User: How does a small protein grip a surface where negatively charged carboxylates sit among tyrosine rings, on loops with exposed backbone? That is the problem at this site on a DUF7878 domain-containing protein from Hymenobacter.

Target: MKFLFRITEVNKALLIKYPYAALDGSLTVLIKEVMFFDNEGISLLDFAMCVGKWLKEIATGSFLDFDYSSNEYEENPVLHFSRINNHYYTLHSAWVESYADNILGLGEITHCLRIFLQELDTYMQQEYGVAFSNIPLLTLH

Starting minibinder: MKLSRKQRQRLRKILSEYPSVAPEGSFLIAFIRSEAAGNSPEIIRRLEYLYDRGIRNREFRELIQELKEKAKQ

This is the structural model for those sequences.
Amino acid sequence: MKFLFRITEVNKALLIKYPYAALDGSLTVLIKEVMFFDNEGISLLDFAMCVGKWLKEIATGSFLDFDYSSNEYEENPVLHFSRINNHYYTLHSAWVESYADNILGLGEITHCLRIFLQELDTYMQQEYGVAFSNIPLLTLH
Amino acid sequence: MKLSRKQRQRLRKILSEYPSVAPEGSFLIAFIRSEAAGNSPEIIRRLEYLYDRGIRNREFRELIQELKEKAKQ
């Protein structure tokens, strides 16, 4: 699976103190090269904070559902991984009207989300001179 | 107040057409996304301020009226 992003708007004045509102873009989720989710209007750093927290829980052996819901939208969750067991999850979204079975291995999910975080961090360093390590809400993991 | 995805897309499109109010538009988006998102009267005041400042767009006025009705619920 792949998590792809594209930045559509940045408010550099908000990056450090209000990251959840500073970086707007599109998020694309591919499952075996098939598009599951492709939408704009995503707060990419708000999503990244949610991802970072969940990855920490998984790493400590707490196998929770992943849930990203936005304060901005009525339609939630934006993305949700429902736990079947400690090894397999299903992916859901209130923004997707129909989808095939998407049973996913936890190892693949966590690997692909770590790549997403690394790519977003690198992009921000290159384009804005701001790394995740400069943003308190993203460094507390 | 929360927006539908369509309302959010309309708002973003309108704001992108008026770069002269881009700072105020960005603060509005930040306000909607923040913990203060339940403060519907303040969100409406900010929308009306943007309308008065130069977004004299019929689609924007219609969006403001929709959001005012939503704020009553």
């Amino acid at each position: 699976m792949k998590f792809l992003f594209r930045i559509t708007e940045v408010n550099k004045a908000l990056l450090i103190k209000y990251p959840y509102a500073a970086l707007d873009g599109s998020l694309t989720v591919l499952i075996k090269e098939v598009m599951f989710f492709d939408n704009e209007g995503i707060s990419l750093l708000d999503f990244a904070m949610c991802v970072g927290k969940w990855l920490k829980e998984i790493a400590t052996g707490s196998f929770l559902d992943f849930d990203y819901s936005s304060n901005e939208y009525e339609e939630n969750p934006v993305l949700h991984f429902s736990r079947i067991n400690n090894h397999y999850y299903t992916l859901h979204s209130a923004w997707v009207e129909s989808y095939a079975d998407n049973i996913l291995g936890l190892g693949e999910i966590t690997h692909c989300l770590r790549i997403f975080l690394q790519e977003l961090d690198t992009y921000m360093q290159q384009e804005y001179g701001v790394a995740f390590s400069n943003i308190p809400l993203l460094t507390l993991h | 107040m929360k927006l539908s995805r369509k309302q959010r897309q309309r708002l973003r499109k309108i704001l992108s057409e008026y770069p002269s109010v881009a700072p105020e538009g960005s603060f509005l988006i930040a306000f909607i996304r923040s913990e203060a998102a339940g403060n519907s009267p303040e969100i409406i005041r900010r929308l009306e301020y943007l309308y008065d400042r130069g977004i004299r767009n019929r689609e924007f006025r219609e969006l403001i009226q929709e959001l005012k009705e939503k704020a009553k619920q």

Model: Charged groups give up water on burial, so a binder has to offer them partners while fitting around the rings. Every structure and binding outcome here comes from prediction, not measurement. Each round's replacements are made in the binder and compared with the parent sequence, the best design so far.

User: Binder Arg12, in helix 1, hydrogen-bonds to target Thr8 and forms salt bridges with Glu9 and Asp24. Should R12I be avoided?

Model: Yes, predicted binding drops sharply, and no reliable pose emerges. Isoleucine probably leaves those carboxylates without a partner.

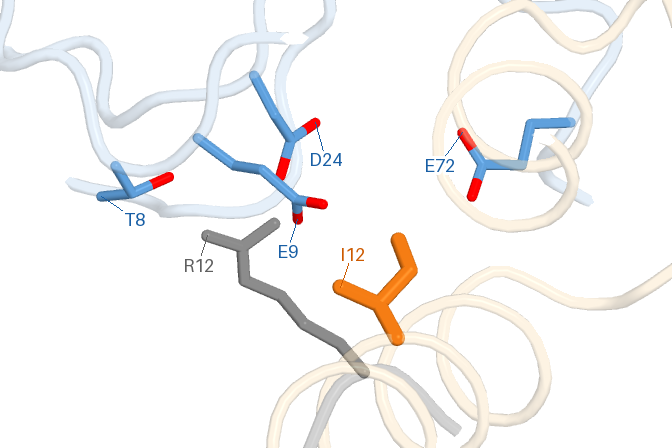
R12I overlaid on the parent pose near target Thr8, Glu9 and Asp24, with the old side chain gray, the new orange and target residues blue. Each close-up shows one of several predicted models, with close polar atoms joined by dashes; only those that persist from model to model count as bonds in the text.

User: Binder Arg8 pairs with target Asp24 and Glu72, while Arg33, in helix 2, pairs with Asp24. Up, down or flat after R8K/R33A?

Model: Far down, by prediction, with no dependable pose. Losing the charge at 33 may matter, but the replacements aren't separated.

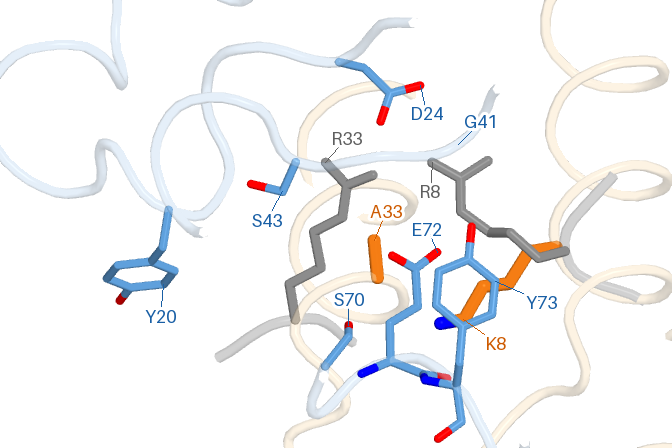
R8K/R33A overlaid on the parent pose near target Asp24, Glu72 and Tyr73.

User: Binder Ser4 grazes target Tyr73, Glu74 and Glu75, and Arg12 has its Thr8, Glu9 and Asp24 contacts. Is S4T/R12K positive, negative or null for affinity?

Model: Positive, the prediction says, and this becomes the parent sequence. Thr4 rests against target Glu74, Lys12 keeps the Glu9 bridge, and binder Lys2 gains a hydrogen bond to the target's Ser70 backbone. Either replacement could be responsible.

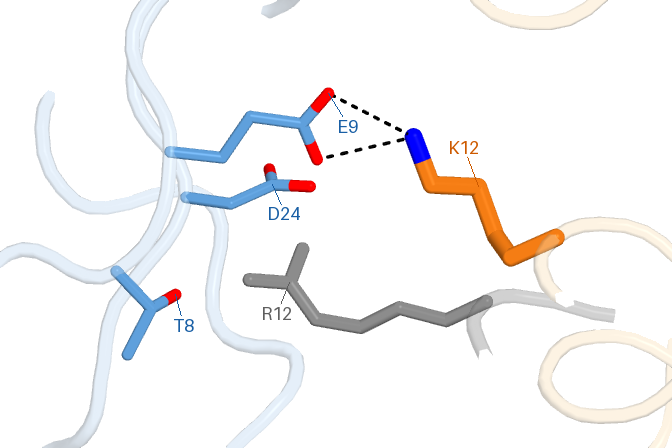
R12K with target Thr8, Glu9 and Asp24.

User: Binder Leu3 makes backbone hydrogen bonds with target Glu72 and Glu74, and Ile32 lies against Glu72. Should I expect L3F/I32L to boost binding?

Model: No, expect a steep decline, with no trustworthy pose. Either new shape might disturb the fit around target Glu72.

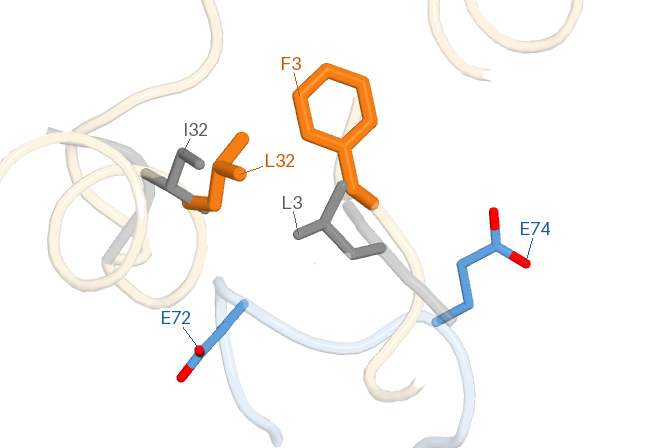
L3F/I32L overlaid on the parent pose near target Glu72 and Glu74.

User: Take the same Leu3, plus binder Arg8 with its bridges to target Asp24 and Glu72. Is binding diminished in L3I/R8E?

Model: Yes, greatly, in the prediction, and the pose is uncertain. Glutamate facing carboxylates suggests repulsion, though Ile3 may contribute.

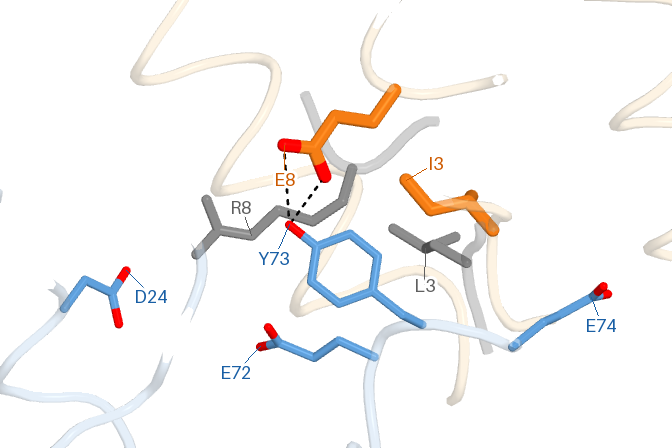
L3I/R8E with target Asp24, Glu72, Tyr73 and Glu74.

User: Binder Ser16, in helix 1, has no steady target contact. Would S16R be preferred over the parent sequence?

Model: No, neither is predicted to bind better. Arg16 only brushes target Glu9, probably too peripherally to help.

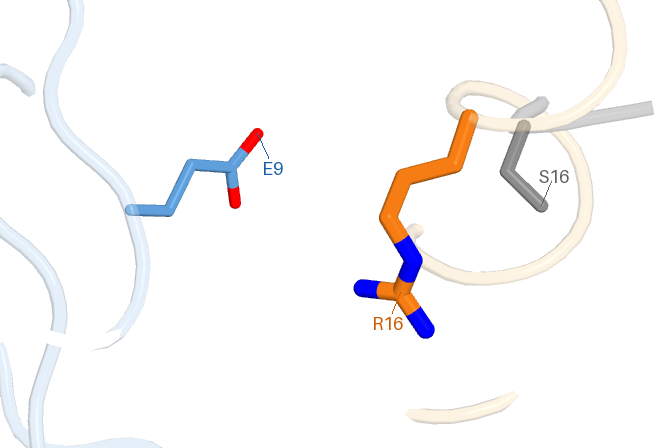
S16R with target Glu9.

User: Besides bridging target Asp24 and Glu72, binder Arg8 leans on Tyr73. Should R8S be avoided?

Model: No, it greatly boosts predicted binding and is carried forward. Ser8 hydrogen-bonds to target Glu72 and still touches Tyr73. Binder Lys12 leaves target Glu9 to bridge Glu72 and hydrogen-bond to Tyr73. The smaller residue apparently makes room for it.

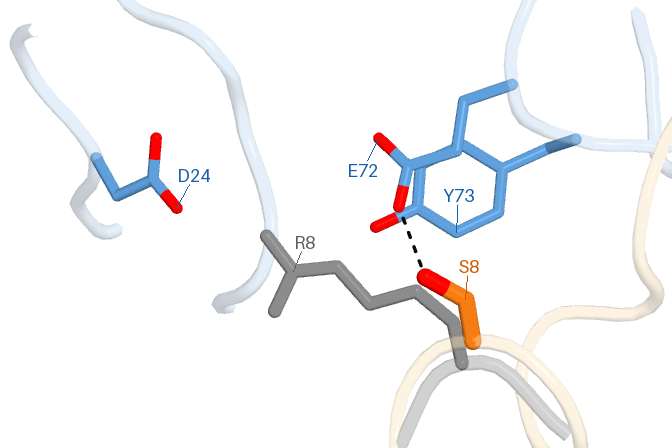
R8S with target Asp24, Glu72 and Tyr73.

User: Binder Lys2 lies along target Asn71, Tyr73 and Glu74, and Arg33 now engages Tyr20, Asp24, Asn71 and Glu72. Up, down or flat after K2E/R33Q?

Model: Far down, as modelled, with no credible pose. Both replacements remove positive charge beside target acids, a plausible cause.

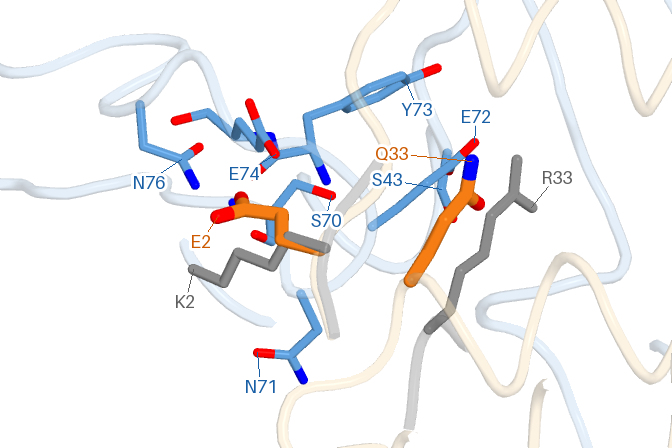
K2E/R33Q overlaid on the parent pose near target Asn71, Glu72 and Glu74.

User: Binder Leu3 pairs with the target backbone, while Ser34 touches target Tyr20 and bonds to Asn71 through backbone. How does L3V/S34H rate?

Model: Strongly negative, by prediction. Val3 keeps the pairing, but His34 loses the Asn71 bond, and binder Lys12 and Arg33 lose hydrogen bonds to target Tyr73 and Tyr20. Histidine may crowd the site, though it isn't tested alone.

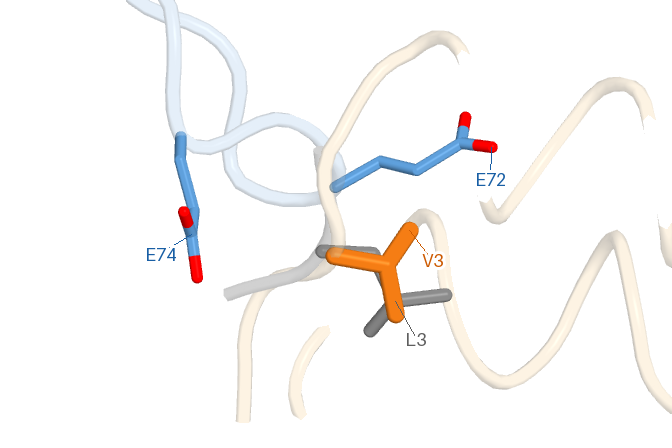
L3V with target Glu72 and Glu74.

User: Binder Ser8 hydrogen-bonds to target Glu72 and touches Tyr73. Should I expect a boost from S8F?

Model: No, expect a decline. Phe8 touches both, but binder Lys12 retreats to target Glu9 and Asp24. Bulk here seems to displace the lysine.

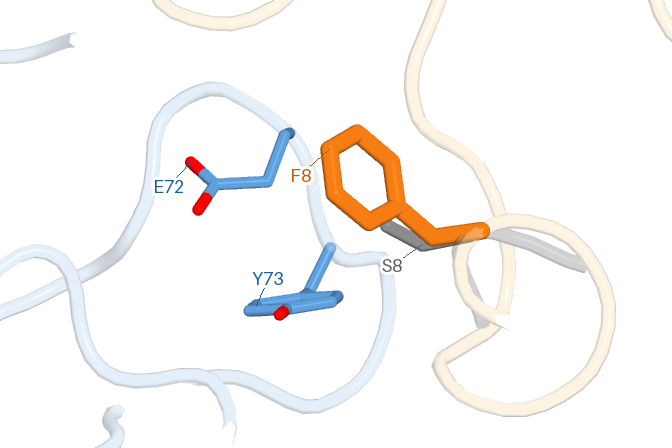
S8F with target Glu72 and Tyr73.

User: Binder Lys2 bonds to the target's Ser70 backbone, and Leu3 to that of Glu72 and Glu74. Is binding diminished in K2R/L3M?

Model: No, predicted binding is about the same, so the parent sequence stays. Arg2 lacks the Ser70 bond but lies along target Asn71 through Glu74, and Met3 keeps the pairing. Charge and backbone bonds survive, which may suffice.

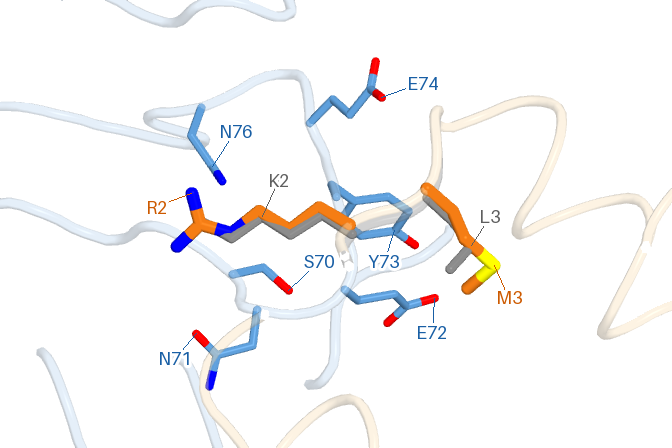
K2R/L3M with target Ser70 through Glu74.

User: Binder Lys2 sits against target Glu74, and Arg33 bridges Asp24 and Glu72. Would K2M/R33E be preferred?

Model: No, the parent sequence is predicted to bind far better, and the variant finds no convincing pose. Glu33 would face two acids, though the lost charge at 2 could also matter.

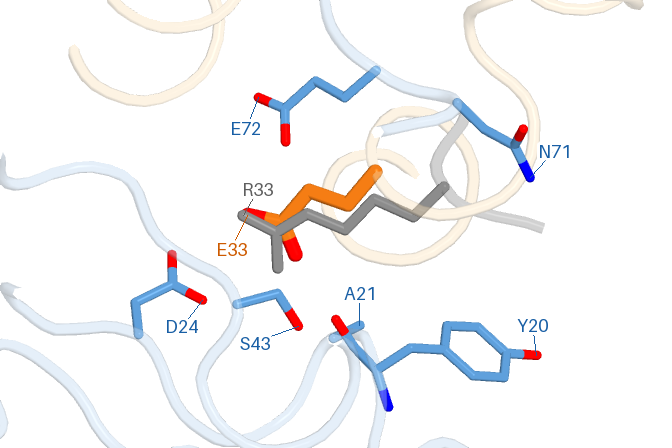
R33E overlaid on the parent pose near target Tyr20, Asp24 and Glu72.

User: Binder Lys2 reaches target Ser70, Asn71, Tyr73 and Glu74. Should K2V be avoided?

Model: Yes, predicted binding falls steeply. Val2 touches only Tyr73 and Glu74, suggesting that this position needs length, positive charge or both.

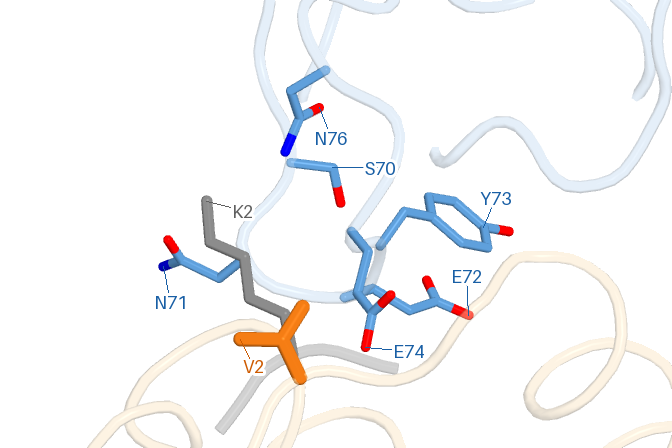
K2V with target Ser70 through Glu74.

User: Binder Leu3 pairs with target Glu72 and Glu74, and Glu35 skims Asn71. Up, down or flat after L3I/E35H?

Model: Down, in the prediction. Ile3 keeps the pairing, His35 makes no steady contact, and binder Ser8 fits less closely against target Glu72. These small shifts don't clearly explain the decline.

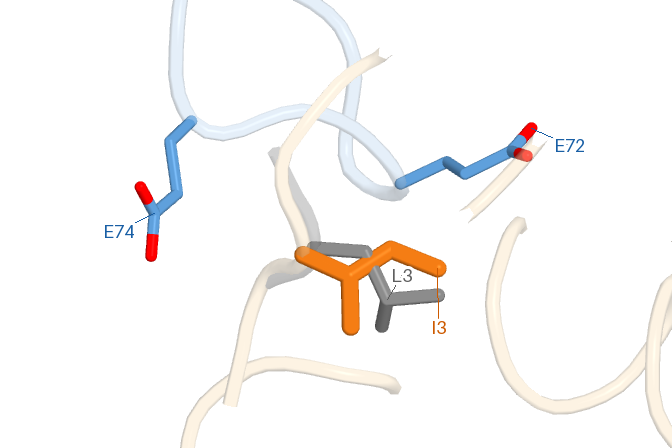
L3I with target Glu72 and Glu74.

User: Binder Lys2 bonds to target Ser70, while Ala36, in a loop, has no steady contact. How does K2R/A36G rate?

Model: Positive for predicted affinity, making it the new parent sequence. Arg2 keeps the Ser70 bond and adds one to target Asn71. Gly36 stays out of contact but may let its loop relax. Since K2R/L3M is neutral, arginine can't take sole credit.

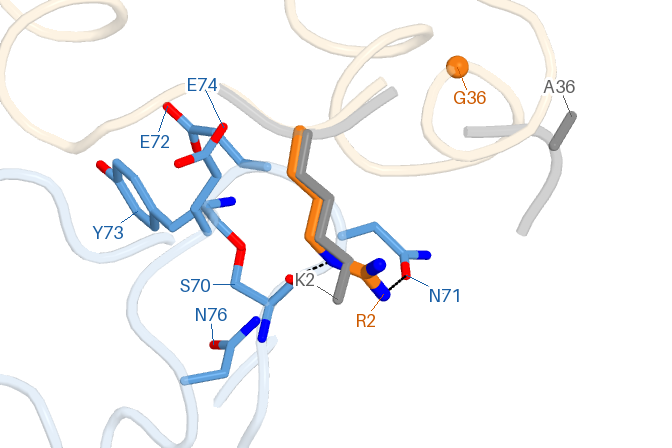
K2R/A36G with target Ser70 through Glu74.

User: Binder Ser8 touches target Glu72 and Tyr73, and Ala37 rests on Asn71. Should I expect a boost from S8G/A37M?

Model: No, expect a large decline. Gly8 hardly reaches Tyr73, Met37 leaves Asn71, and binder Arg2 and Ser34 lose their hydrogen bonds to the target. Glycine may loosen the helix, or methionine may not fit.

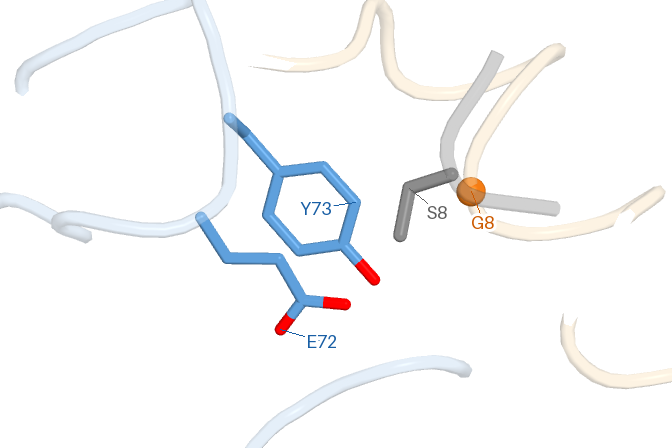
S8G with target Glu72 and Tyr73.

User: Binder Lys12 bridges target Glu72 and hydrogen-bonds to Tyr73. Is binding diminished in K12R?

Model: Yes, by prediction. Arg12 bridges target Asp24 and Glu72 but loses the Tyr73 bond. Lysine's compact tip seems to fit better.

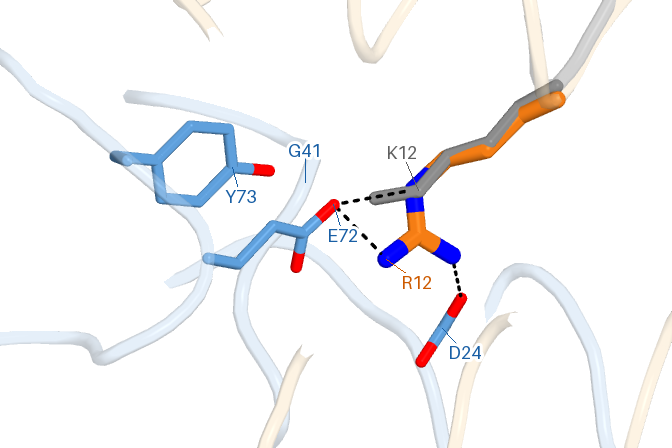
K12R with target Asp24, Glu72 and Tyr73.

User: Binder Ser16 still lacks a steady contact. Would S16R be preferred over the current parent sequence?

Model: No, predicted binding is level. Arg16 again just grazes target Glu9, apparently adding little.

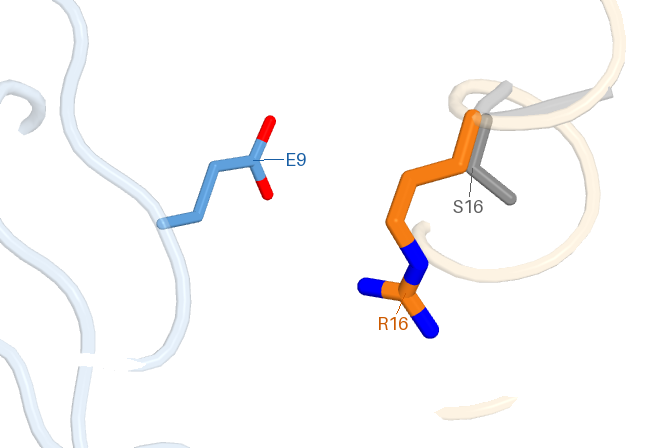
S16R beside target Glu9.

User: Binder Ser8 offers its hydroxyl to target Glu72 and touches Tyr73. Should S8A be avoided?

Model: Not necessarily; it's predicted to be neutral, and serine stays. Ala8 touches both without the hydrogen bond, so small size probably matters more than the hydroxyl.

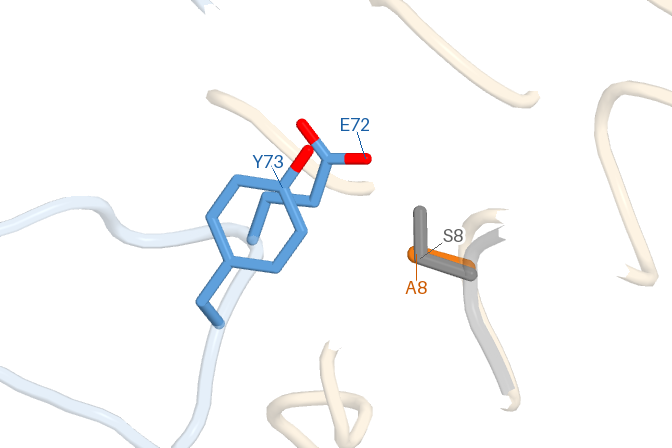
S8A with target Glu72 and Tyr73.

User: Which design comes out best, and what does this target want?

Model: The best carries K2R/S4T/R8S/R12K/A36G and is predicted to bind far better than the start, with a confidently modelled interface.

Final minibinder: MRLTRKQSQRLKKILSEYPSVAPEGSFLIAFIRSEGAGNSPEIIRRLEYLYDRGIRNREFRELIQELKEKAKQ

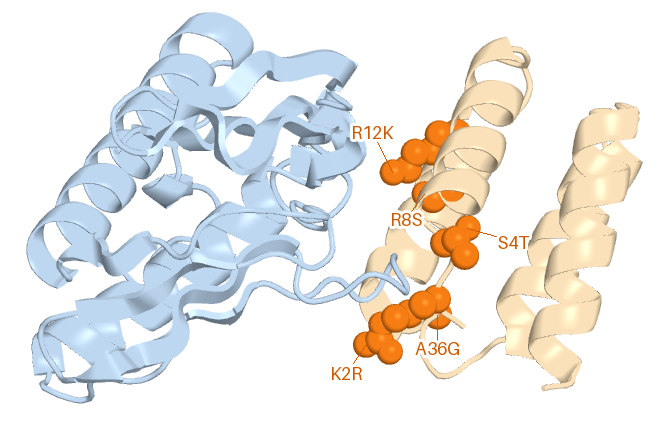
The final complex, target pale blue and binder pale orange, with side chains that differ from the start as orange spheres.

The predictions favor a binder built around the target's acidic loop, Ser70 through Glu75. They favor a long, positive side chain at binder position 2, backbone pairing at 3, serine or alanine at 8, and lysine at 12 to reach target Glu72 and Tyr73. Binder Arg33 bridges target Asp24 and Glu72, and every variant replacing it fares far worse, though each carries another replacement. Binder Arg5, against target Asn39, Tyr73, Glu75 and Trp95, and Lys70, paired with Glu74, also line the interface but are never varied.

The predictions disfavor bulk at binder position 8, valine at 2, isoleucine at 12 and, less conclusively, acids facing the target's carboxylates. Positive charge appears to help only where it fits.